# An antibody Fv against a Planctomycetota ribonuclease H

The surface covered by this antibody Fv consisted mostly of loops: a proline-rich segment, a polar stretch leading into a helix, and a neighbouring region bearing lysines. It belonged to ribonuclease H from Planctomycetota, whose sequence here may represent one domain of the protein.

Target: MPKPDFKLFTDGGASPNPGPGGWAFILASADGQMSEHFGGEPDSTNNRMEMTAVIRGFEAALAASEGGKPALELIADSKYVLQGLQDWMPGWKKRGWMKAGKPAKPVLNVDLWKQLDVLSQQLDLTFTWVRGHTGHLGNERCDELVKDGIRSVGGTVASER

Starting Fv: VH: QVQLVESGPEMRKPGESLKISCKTSGYTSTNFYIAWVRQLPGKGLQWMGIIYPGKSWSRYHPSVQGHVTMSTDSSLTTAYLQWSSLKASDTGIYYCARIEIDDEDEMYIYSWGQGTLVTVSS VL: DIQLTQSPDSLAVSLGERATINCKSSQSLLEGGYIANHLAWYQHKSGQPPKLLFFWVTQRASGVSDRFSGSGSGTDFTLTIDNLQAEDVALYYCQHKYGTRWNFGQGTKLEIK

Structure prediction before any mutation:
């Protein structure tokens, strides 16, 4: 199995959803250095915040790399983001960012998908899905940071599990 | 099918308080918003704000921030719009609207109340 | 915040003719994401709540006549009513939503000439 140059843990959410959102990522380099980042947006959705976390994480990994096409493992609990990156985007791009069907509907969050498309072409990606809230340390830490992001923009987040 | 029934017409003098209501009926979920929209004489429709009853969260349009209060009852079936001190310029028709959220997080107005006429004059 | 400006403020059109109502946004709606393509049209008749005509610029709501069409992109949007009929007399509004922030245009009054 190839060793990644980076591992990227991401999480995002909104509470209420739609509404105030938070995003977070943890970037771990192969040499063991780690950094934590989070932010908030006053009007967003769960899916947009998951995507924003990945965008910001990809940007951070590219900024930290020495050039080339760094290997990055994306670790997330968002099937929406992971399936979009792995499975859905080729069809969307072929159709001009329209879903198949009658009537055809626009793909939601196209602005963020276009950013992910550009960034993903600069990375050698592998994808790991984790079940949220199951004790994965990177995911659990991201979840805490997301709650801080949501609160920073006026959202409501329960402290209970 | 969810329906919204607003309270009846109100007449008040400037400086008086008022609380109008918007009651939901029919089968409902807890994942929804209630919006308030008004039409002042000679003006168009104006978005006033939105409340998420399930999390007691609201956001007001800046033009009404601090002048009105949105709230809900404990059963989350009735939304309220309240003034502590009415102005003559508050005269208008006040609609509530139920906003549903679909599986893709798209918000849409599911139904409207019939409107409440509020008249504020000396 | 996105502002919507409609034109004209009012118009009078003969029965059977075409009415055209324009809406201009303060920012382009071509940029994807949460604000893109969330432009709607409403009809508002006295004594009734507003009625949705179109959403996502061009998508007709259920029960809306084929005489109505929505078009536009970027900053410029149009509601067109062909073969105008008496029941079309109303106020018409464009509306944009961005998350929990929703705005209406100032409205256009449509009358029979």
């Amino acid at each position: 199995m190839p060793k990644p140059d980076f591992k990227l843990f991401t999480d995002g959410g909104a509470s209420p959803n739609p509404g105030p959102g938070g995003w977070a990522f943890i970037l771990a380099s192969a040499d063991g250095q780690m950094s934590e980042h989070f932010g908030g947006e006053p009007d967003s959705t769960n899916n947009r915040m998951e995507m924003t976390a990945v965008i910001r994480g990809f940007e951070a990994a590219l900024a930290a790399s020495e050039g080339g096409k760094p290997a990055l493992e994306l670790i997330a609990d968002s099937k929406y983001v992971l399936q979009g990156l792995q499975d859905w985007m080729p069809g969307w791009k072929k159709r001009g960012w329209m879903k198949a069907g009658k009537p055809a509907k626009p793909v939601l969050n196209v602005d963020l998908w276009k950013q992910l498309d550009v960034l993903s072409q600069q990375l050698d990606l592998t994808f790991t899905w984790v079940r949220g809230h199951t004790g994965h340390l990177g995911n659990e830490r991201c979840d805490e940071l997301v709650k801080d992001g949501i609160r920073s923009v006026g959202g409501t987040v329960a402290s209970e599990r | 099918q969810v329906q919204l029934v607003e309270s009846g017409p109100e007449m008040r003098k400037p400086g008086e308080s008022l609380k109008i209501s918007c009651k939901t009926s029919g089968y409902t979920s807890t994942n929804f918003y209630i919006a308030w929209v008004r039409q002042l004489p000679g003006k168009g429709l104006q978005w006033m704000g939105i409340i998420y009853p399930g999390k007691s969260w609201s956001r007001y349009h800046p033009s009404v921030q601090g002048h009105v209060t949105m709230s809900t009852d404990s059963s989350l079936t009735t939304a309220y719009l309240q003034w502590s001190s009415l102005k003559a310029s508050d005269t208008g028709i006040y609609y509530c609207a139920r906003i549903e959220i679909d599986d893709e997080d798209e918000m849409y107005i599911y139904s409207w109340g019939q409107g409440t006429l509020v008249t504020v004059s000396s | 915040d996105i502002q919507l400006t409609q034109s004209p403020d009012s118009l009078a059109v003969s029965l059977g003719e075409r009415a055209t109502i324009n809406c201009k946004s303060s920012q382009s709606l071509l940029e994807g994401g949460y604000i893109a393509n969330h432009l709607a049209w409403y009809q508002h008749k006295s004594g009734q709540p507003p009625k949705l005509l179109f959403f996502w610029v061009t998508q007709r709501a259920s029960g809306v006549s084929d005489r109505f069409s929505g078009s536009g992109s970027g900053t410029d949007f149009t509601l067109t009513i062909d073969n105008l009929q008496a029941e079309d007399v109303a106020l018409y509004y464009c509306q944009h939503k961005y998350g929990t922030r929703w705005n209406f245009g100032q409205g256009t009054k449509l009358e029979i000439k």

All structures and changes in binding were computational predictions, and none was checked by experiment. Each step was compared with the parent, the best design up to that point. Numbering runs sequentially along each chain, without an antibody scheme. Binder residues are labelled VH or VL, and unlabelled residues belong to the target.

## The third CDRs near Pro18

The first step combined VH I101V in CDR-H3 with VL G99N in CDR-L3. The isoleucine had packed against Pro18, while the glycine only grazed Asp43. Predicted affinity rose, and the double variant became the parent. The valine kept the Pro18 contact, and the asparagine packed against Pro18 and Ser44 and hydrogen-bonded to the Asp43 backbone. Elsewhere, VH Asp105 gained a hydrogen bond to Asn47 and VL Thr100 reached Pro18, although VH Trp57 lost its bond to the Gly154 backbone. Filling the space beside the glycine plausibly helped, but neither swap was tested alone.

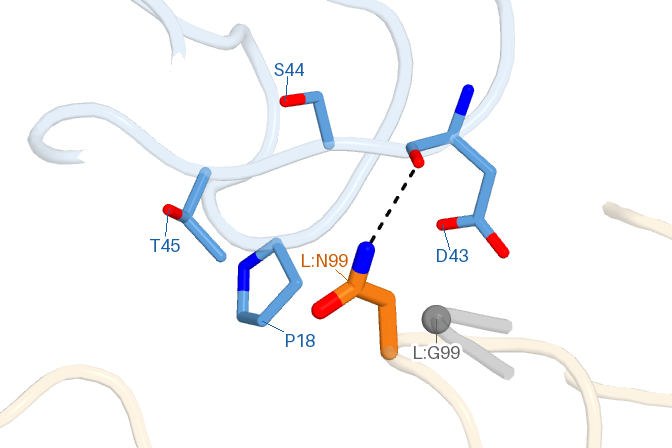
VL G99N is shown with Pro18, Asp43, Ser44 and Thr45, with the old side chain in gray, the new one in orange and target residues in blue. The close-ups each come from a single predicted structure, whose polar contacts are dashed; a bond that most other predictions lack is treated as absent in the text.

## CDR-L1 beside Arg48 and Asp111

VL G33L replaced a CDR-L1 glycine that brushed Val110 and Asp111. Predicted binding was essentially unchanged, so the parent was kept. The leucine made only glancing contact with Arg48 and Asp111, suggesting that its hydrophobic bulk found little to cover.

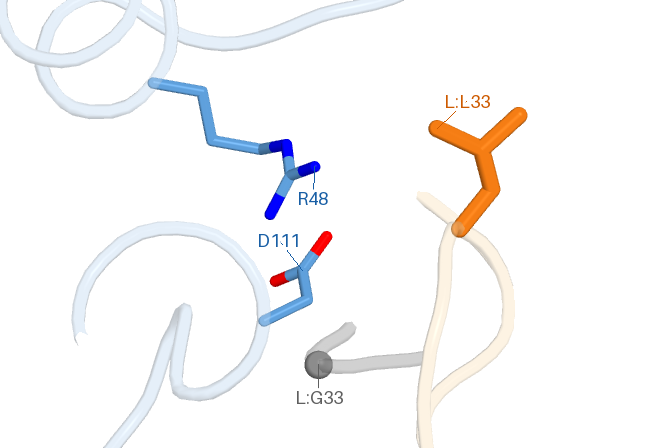
VL G33L is shown near Arg48 and Asp111, with the old binder laid onto the new pose.

Next door, VL Y34E exchanged a tyrosine that packed against Arg48 and Asn109. Predicted affinity stayed about level, and the swap was not retained. The glutamate lay near the like-charged Glu41, and VL Asn37 lost contact with Pro106. These seemingly unfavourable changes did not account for the neutral result.

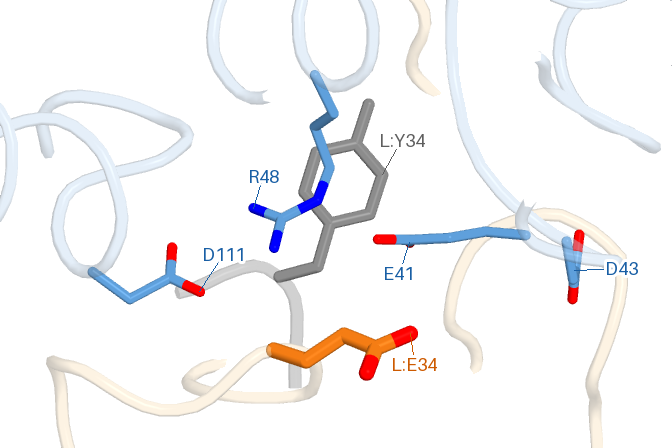
VL Y34E is shown with Glu41, Asp43, Arg48 and Asp111, with the old binder laid onto the new pose.

VL G33D placed an acid at the glycine beside Val110 and Asp111. This was expected to leave affinity much as it was, and the parent stood. Like the leucine, the aspartate merely skimmed Arg48 and Asp111. The position was probably too peripheral for either chemistry to matter.

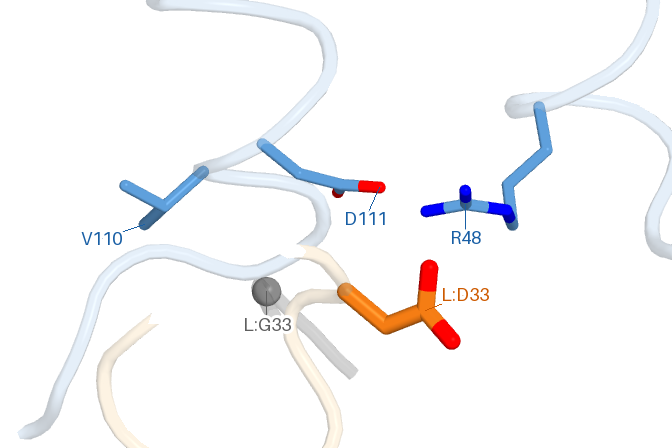
VL G33D is shown with Arg48, Val110 and Asp111.

## Around the proline-rich loop and Asp43

In CDR-H2, VH Y52I replaced a tyrosine lying against Pro16. Predicted affinity fell sharply, and the tyrosine was kept. Isoleucine still packed on Pro16, so no lost partner explained the drop. Aromatic faces stack well on proline rings, however, and a branched aliphatic group may have fitted less well.

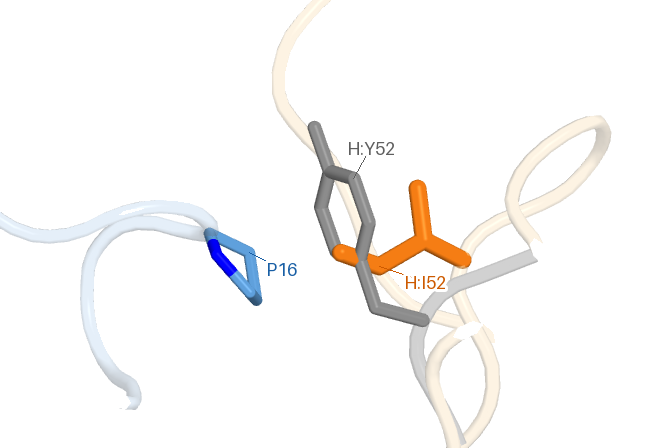
VH Y52I is shown beside Pro16.

VL T100H altered a CDR-L3 threonine that packed against Pro18 and Asp43 and hydrogen-bonded to Asp43 through both backbone and side chain. Predicted binding was far weaker, and the swap was dropped. The variant could not be placed reliably, leaving its contacts unknown. The imidazole may have been too large for a site that accommodated a small hydroxyl side chain.

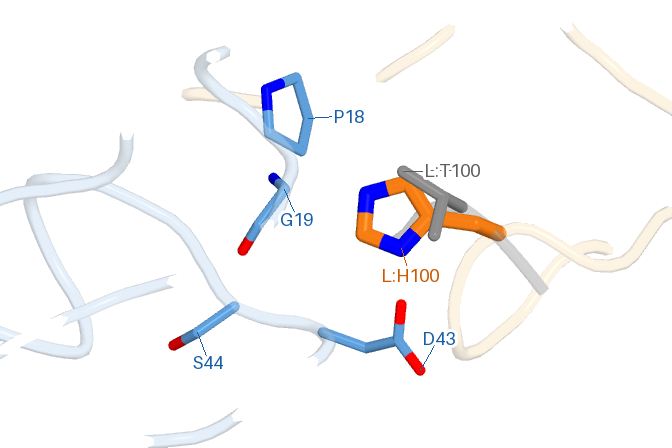
VL T100H is shown with Pro18, Gly19, Asp43 and Ser44.

The next swap, VH K55Q, changed a CDR-H2 lysine that rested on Ser15 and Pro16 in the parent. It was expected to enhance affinity and was carried forward. Glutamine kept the Pro16 packing and hydrogen-bonded to Ser15, as the lysine had in the starting model. A neutral amide may have served this uncharged partner at a lower cost in shedding water.

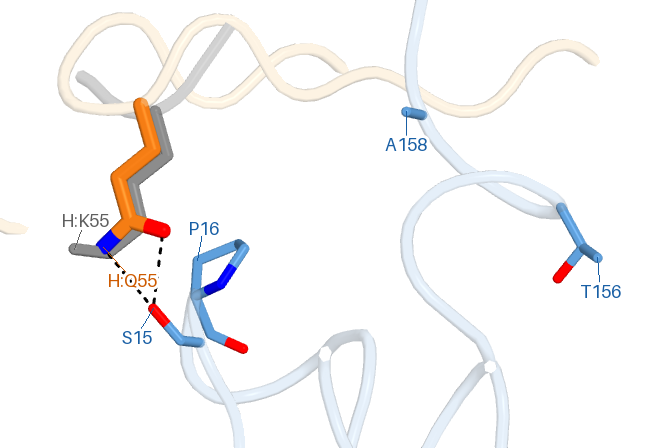
VH K55Q is shown with Ser15, Pro16, Thr156 and Ala158.

VL T100R returned to the threonine that contacted Pro18 and bonded to Asp43. Predicted affinity dropped steeply, and the parent was unchanged. As with histidine, no dependable pose emerged. Although arginine could in principle pair with Asp43, the result suggested that size and fit mattered more here than complementary charge.

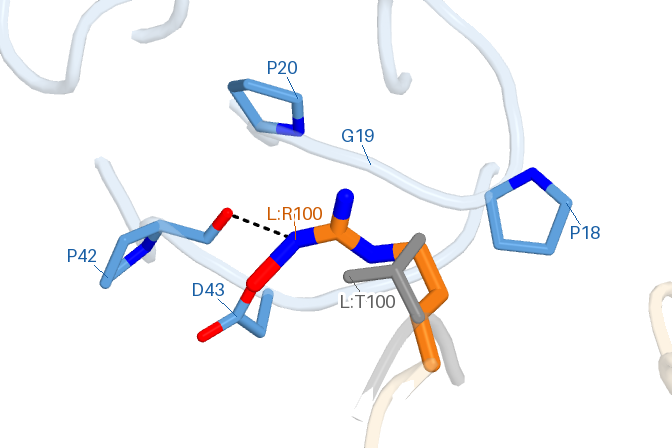
VL T100R is shown with Pro18, Gly19, Pro20, Pro42 and Asp43.

VH S58H changed a CDR-H2 serine that had no persistent contact with the target. Modelled binding hardly moved, and the serine stayed. Histidine found no lasting partner either, consistent with a position outside the working interface.

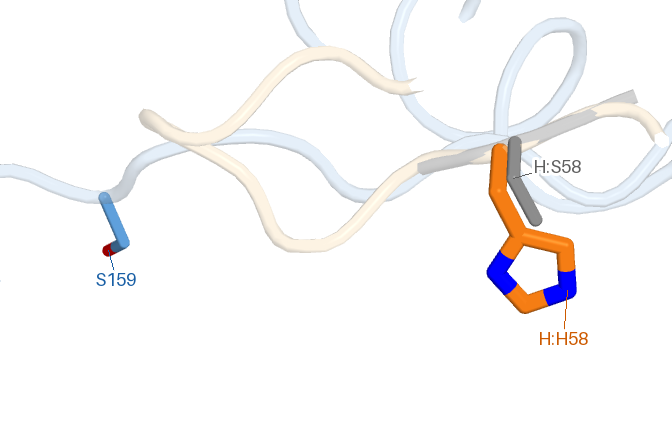
VH S58H is shown with Ser159.

In CDR-H1, VH Y33L replaced a tyrosine that packed on Pro16 and Pro18 and hydrogen-bonded to the backbone of Asn17 and Pro18. The swap was expected to reduce affinity greatly and was set aside. Leucine scarcely reached Pro18, and losses elsewhere included the bond from VH Gln55 to Ser15. New hydrogen bonds from VH Tyr52 to the Pro18 backbone and from VH Asp105 to Thr45 apparently did not compensate. The tyrosine probably suited this loop because its ring covered the prolines while its hydroxyl engaged the main chain.

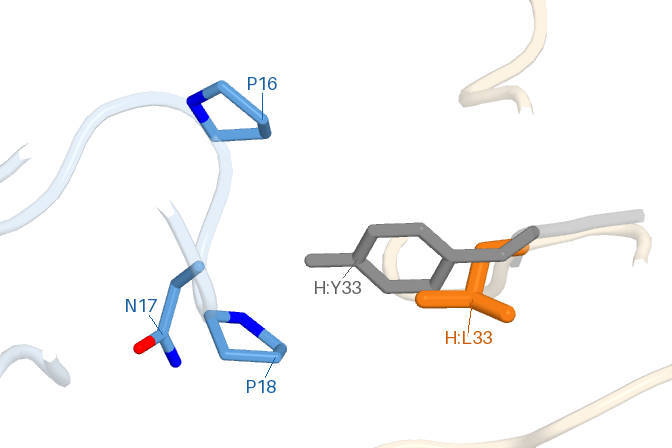
VH Y33L is shown with Pro16, Asn17 and Pro18.

## From Asp43 to the helix start and Lys99

VH D105L replaced a CDR-H3 aspartate that packed on Thr45 and hydrogen-bonded to Asn17 and Asn47, including the latter's backbone. Predicted binding became much weaker, so the aspartate remained. Leucine lay against Asn17 and Thr45 without those bonds, and VH Tyr33 lost its packing on Pro18. Despite new backbone hydrogen bonds elsewhere, covering polar groups with hydrocarbon was probably costly.

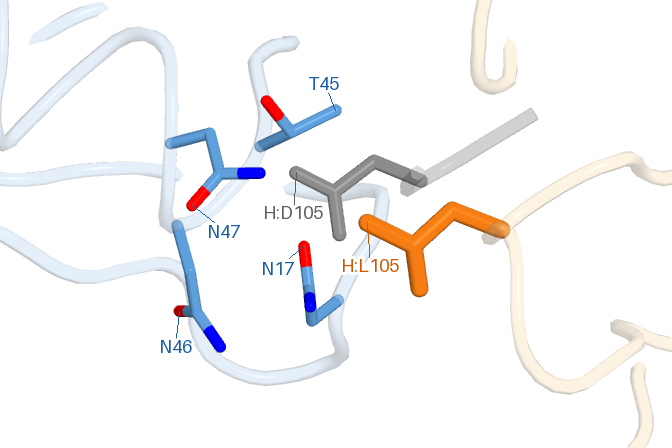
VH D105L is shown with Asn17, Thr45, Asn46 and Asn47.

VL T100S removed a methyl group from the threonine that packed on Pro18 and Asp43 and bonded to the latter. Predicted affinity fell, though less than with histidine or arginine, and threonine was retained. Serine preserved the hydrogen bonds to Asp43 but lost the packing, while VH Trp57 gained contact with Gly19. The site thus appeared to need the methyl as well as the hydroxyl, with little room for more.

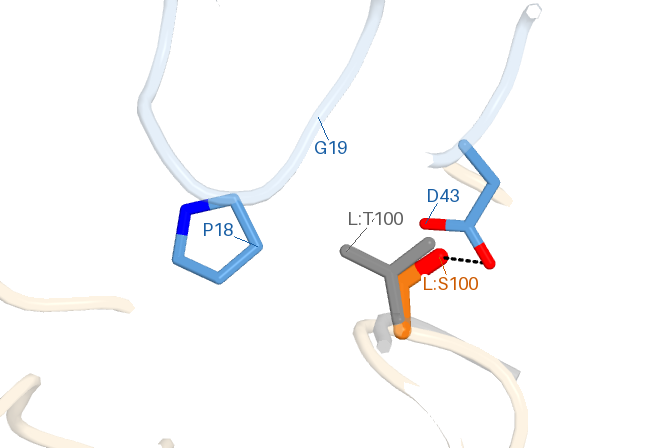
VL T100S is shown with Pro18, Gly19 and Asp43.

VH D105E lengthened the acid that bonded to Asn17 and Asn47 and lay on Thr45. Predicted binding was stronger, and this variant became the parent. Glutamate kept the earlier bonds, added others to Thr45 and the Asn46 backbone, and packed against Asn47. VL Arg101 also gained a backbone hydrogen bond to Asp43. The extra methylene probably brought the carboxylate closer to the start of the helix, where exposed backbone NH groups welcome negative charge, something leucine could not supply.

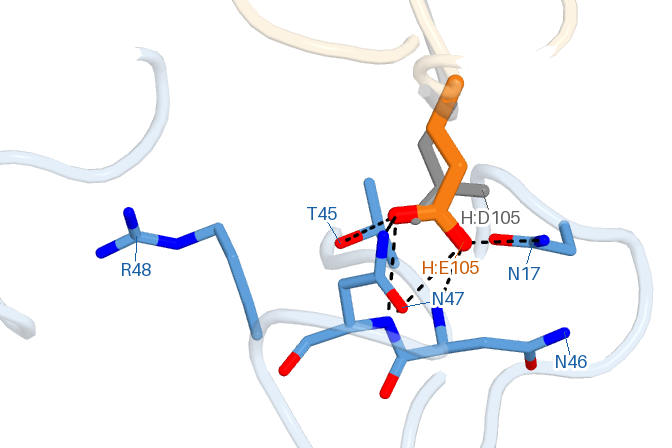
VH D105E is shown with Asn17, Thr45, Asn46, Asn47 and Arg48.

VH E104V replaced the adjacent glutamate, which formed a salt bridge with Lys99 and packed on Leu108. A large fall in affinity was predicted, and the glutamate was kept. The variant's pose was too uncertain to assign contacts. Valine cannot form the salt bridge, a likely cause, although its branching may also have disturbed the loop.

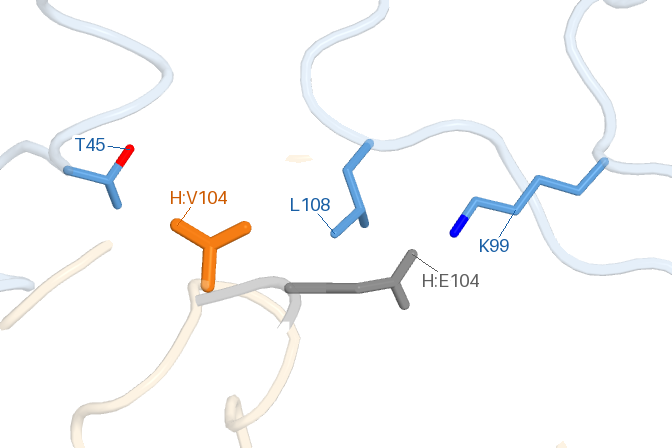
VH E104V is shown with Thr45, Lys99 and Leu108, with the variant laid onto the earlier design's pose.

## The assembled interface

The best design carried VH K55Q, I101V and D105E together with VL G99N. Its interface was modelled with confidence, and its predicted binding was far stronger than that of the starting Fv.

Final Fv: VH: QVQLVESGPEMRKPGESLKISCKTSGYTSTNFYIAWVRQLPGKGLQWMGIIYPGQSWSRYHPSVQGHVTMSTDSSLTTAYLQWSSLKASDTGIYYCARIEVDDEEEMYIYSWGQGTLVTVSS VL: DIQLTQSPDSLAVSLGERATINCKSSQSLLEGGYIANHLAWYQHKSGQPPKLLFFWVTQRASGVSDRFSGSGSGTDFTLTIDNLQAEDVALYYCQHKYNTRWNFGQGTKLEIK

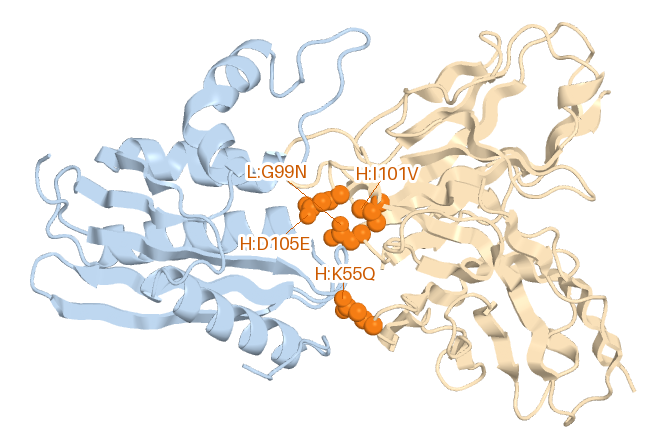
The final complex is shown with the target in pale blue, the binder in pale orange and the side chains that differ from the start as orange spheres.

The predictions favoured tyrosines at VH 33 and 52 against the proline-rich loop, and glutamine over lysine at VH 55 beside Ser15. They favoured glutamate at VH 105 for the helix start, and at VH 104 for Lys99. Near Pro18 and Asp43, they preferred threonine at VL 100, and asparagine at VL 99 together with valine at VH 101. VL 33, VL 34 and VH 58 were indifferent to the swaps tried. The changes to avoid were aliphatic replacements for the two VH tyrosines or the acids at VH 104 and 105, and either enlarging or trimming VL Thr100.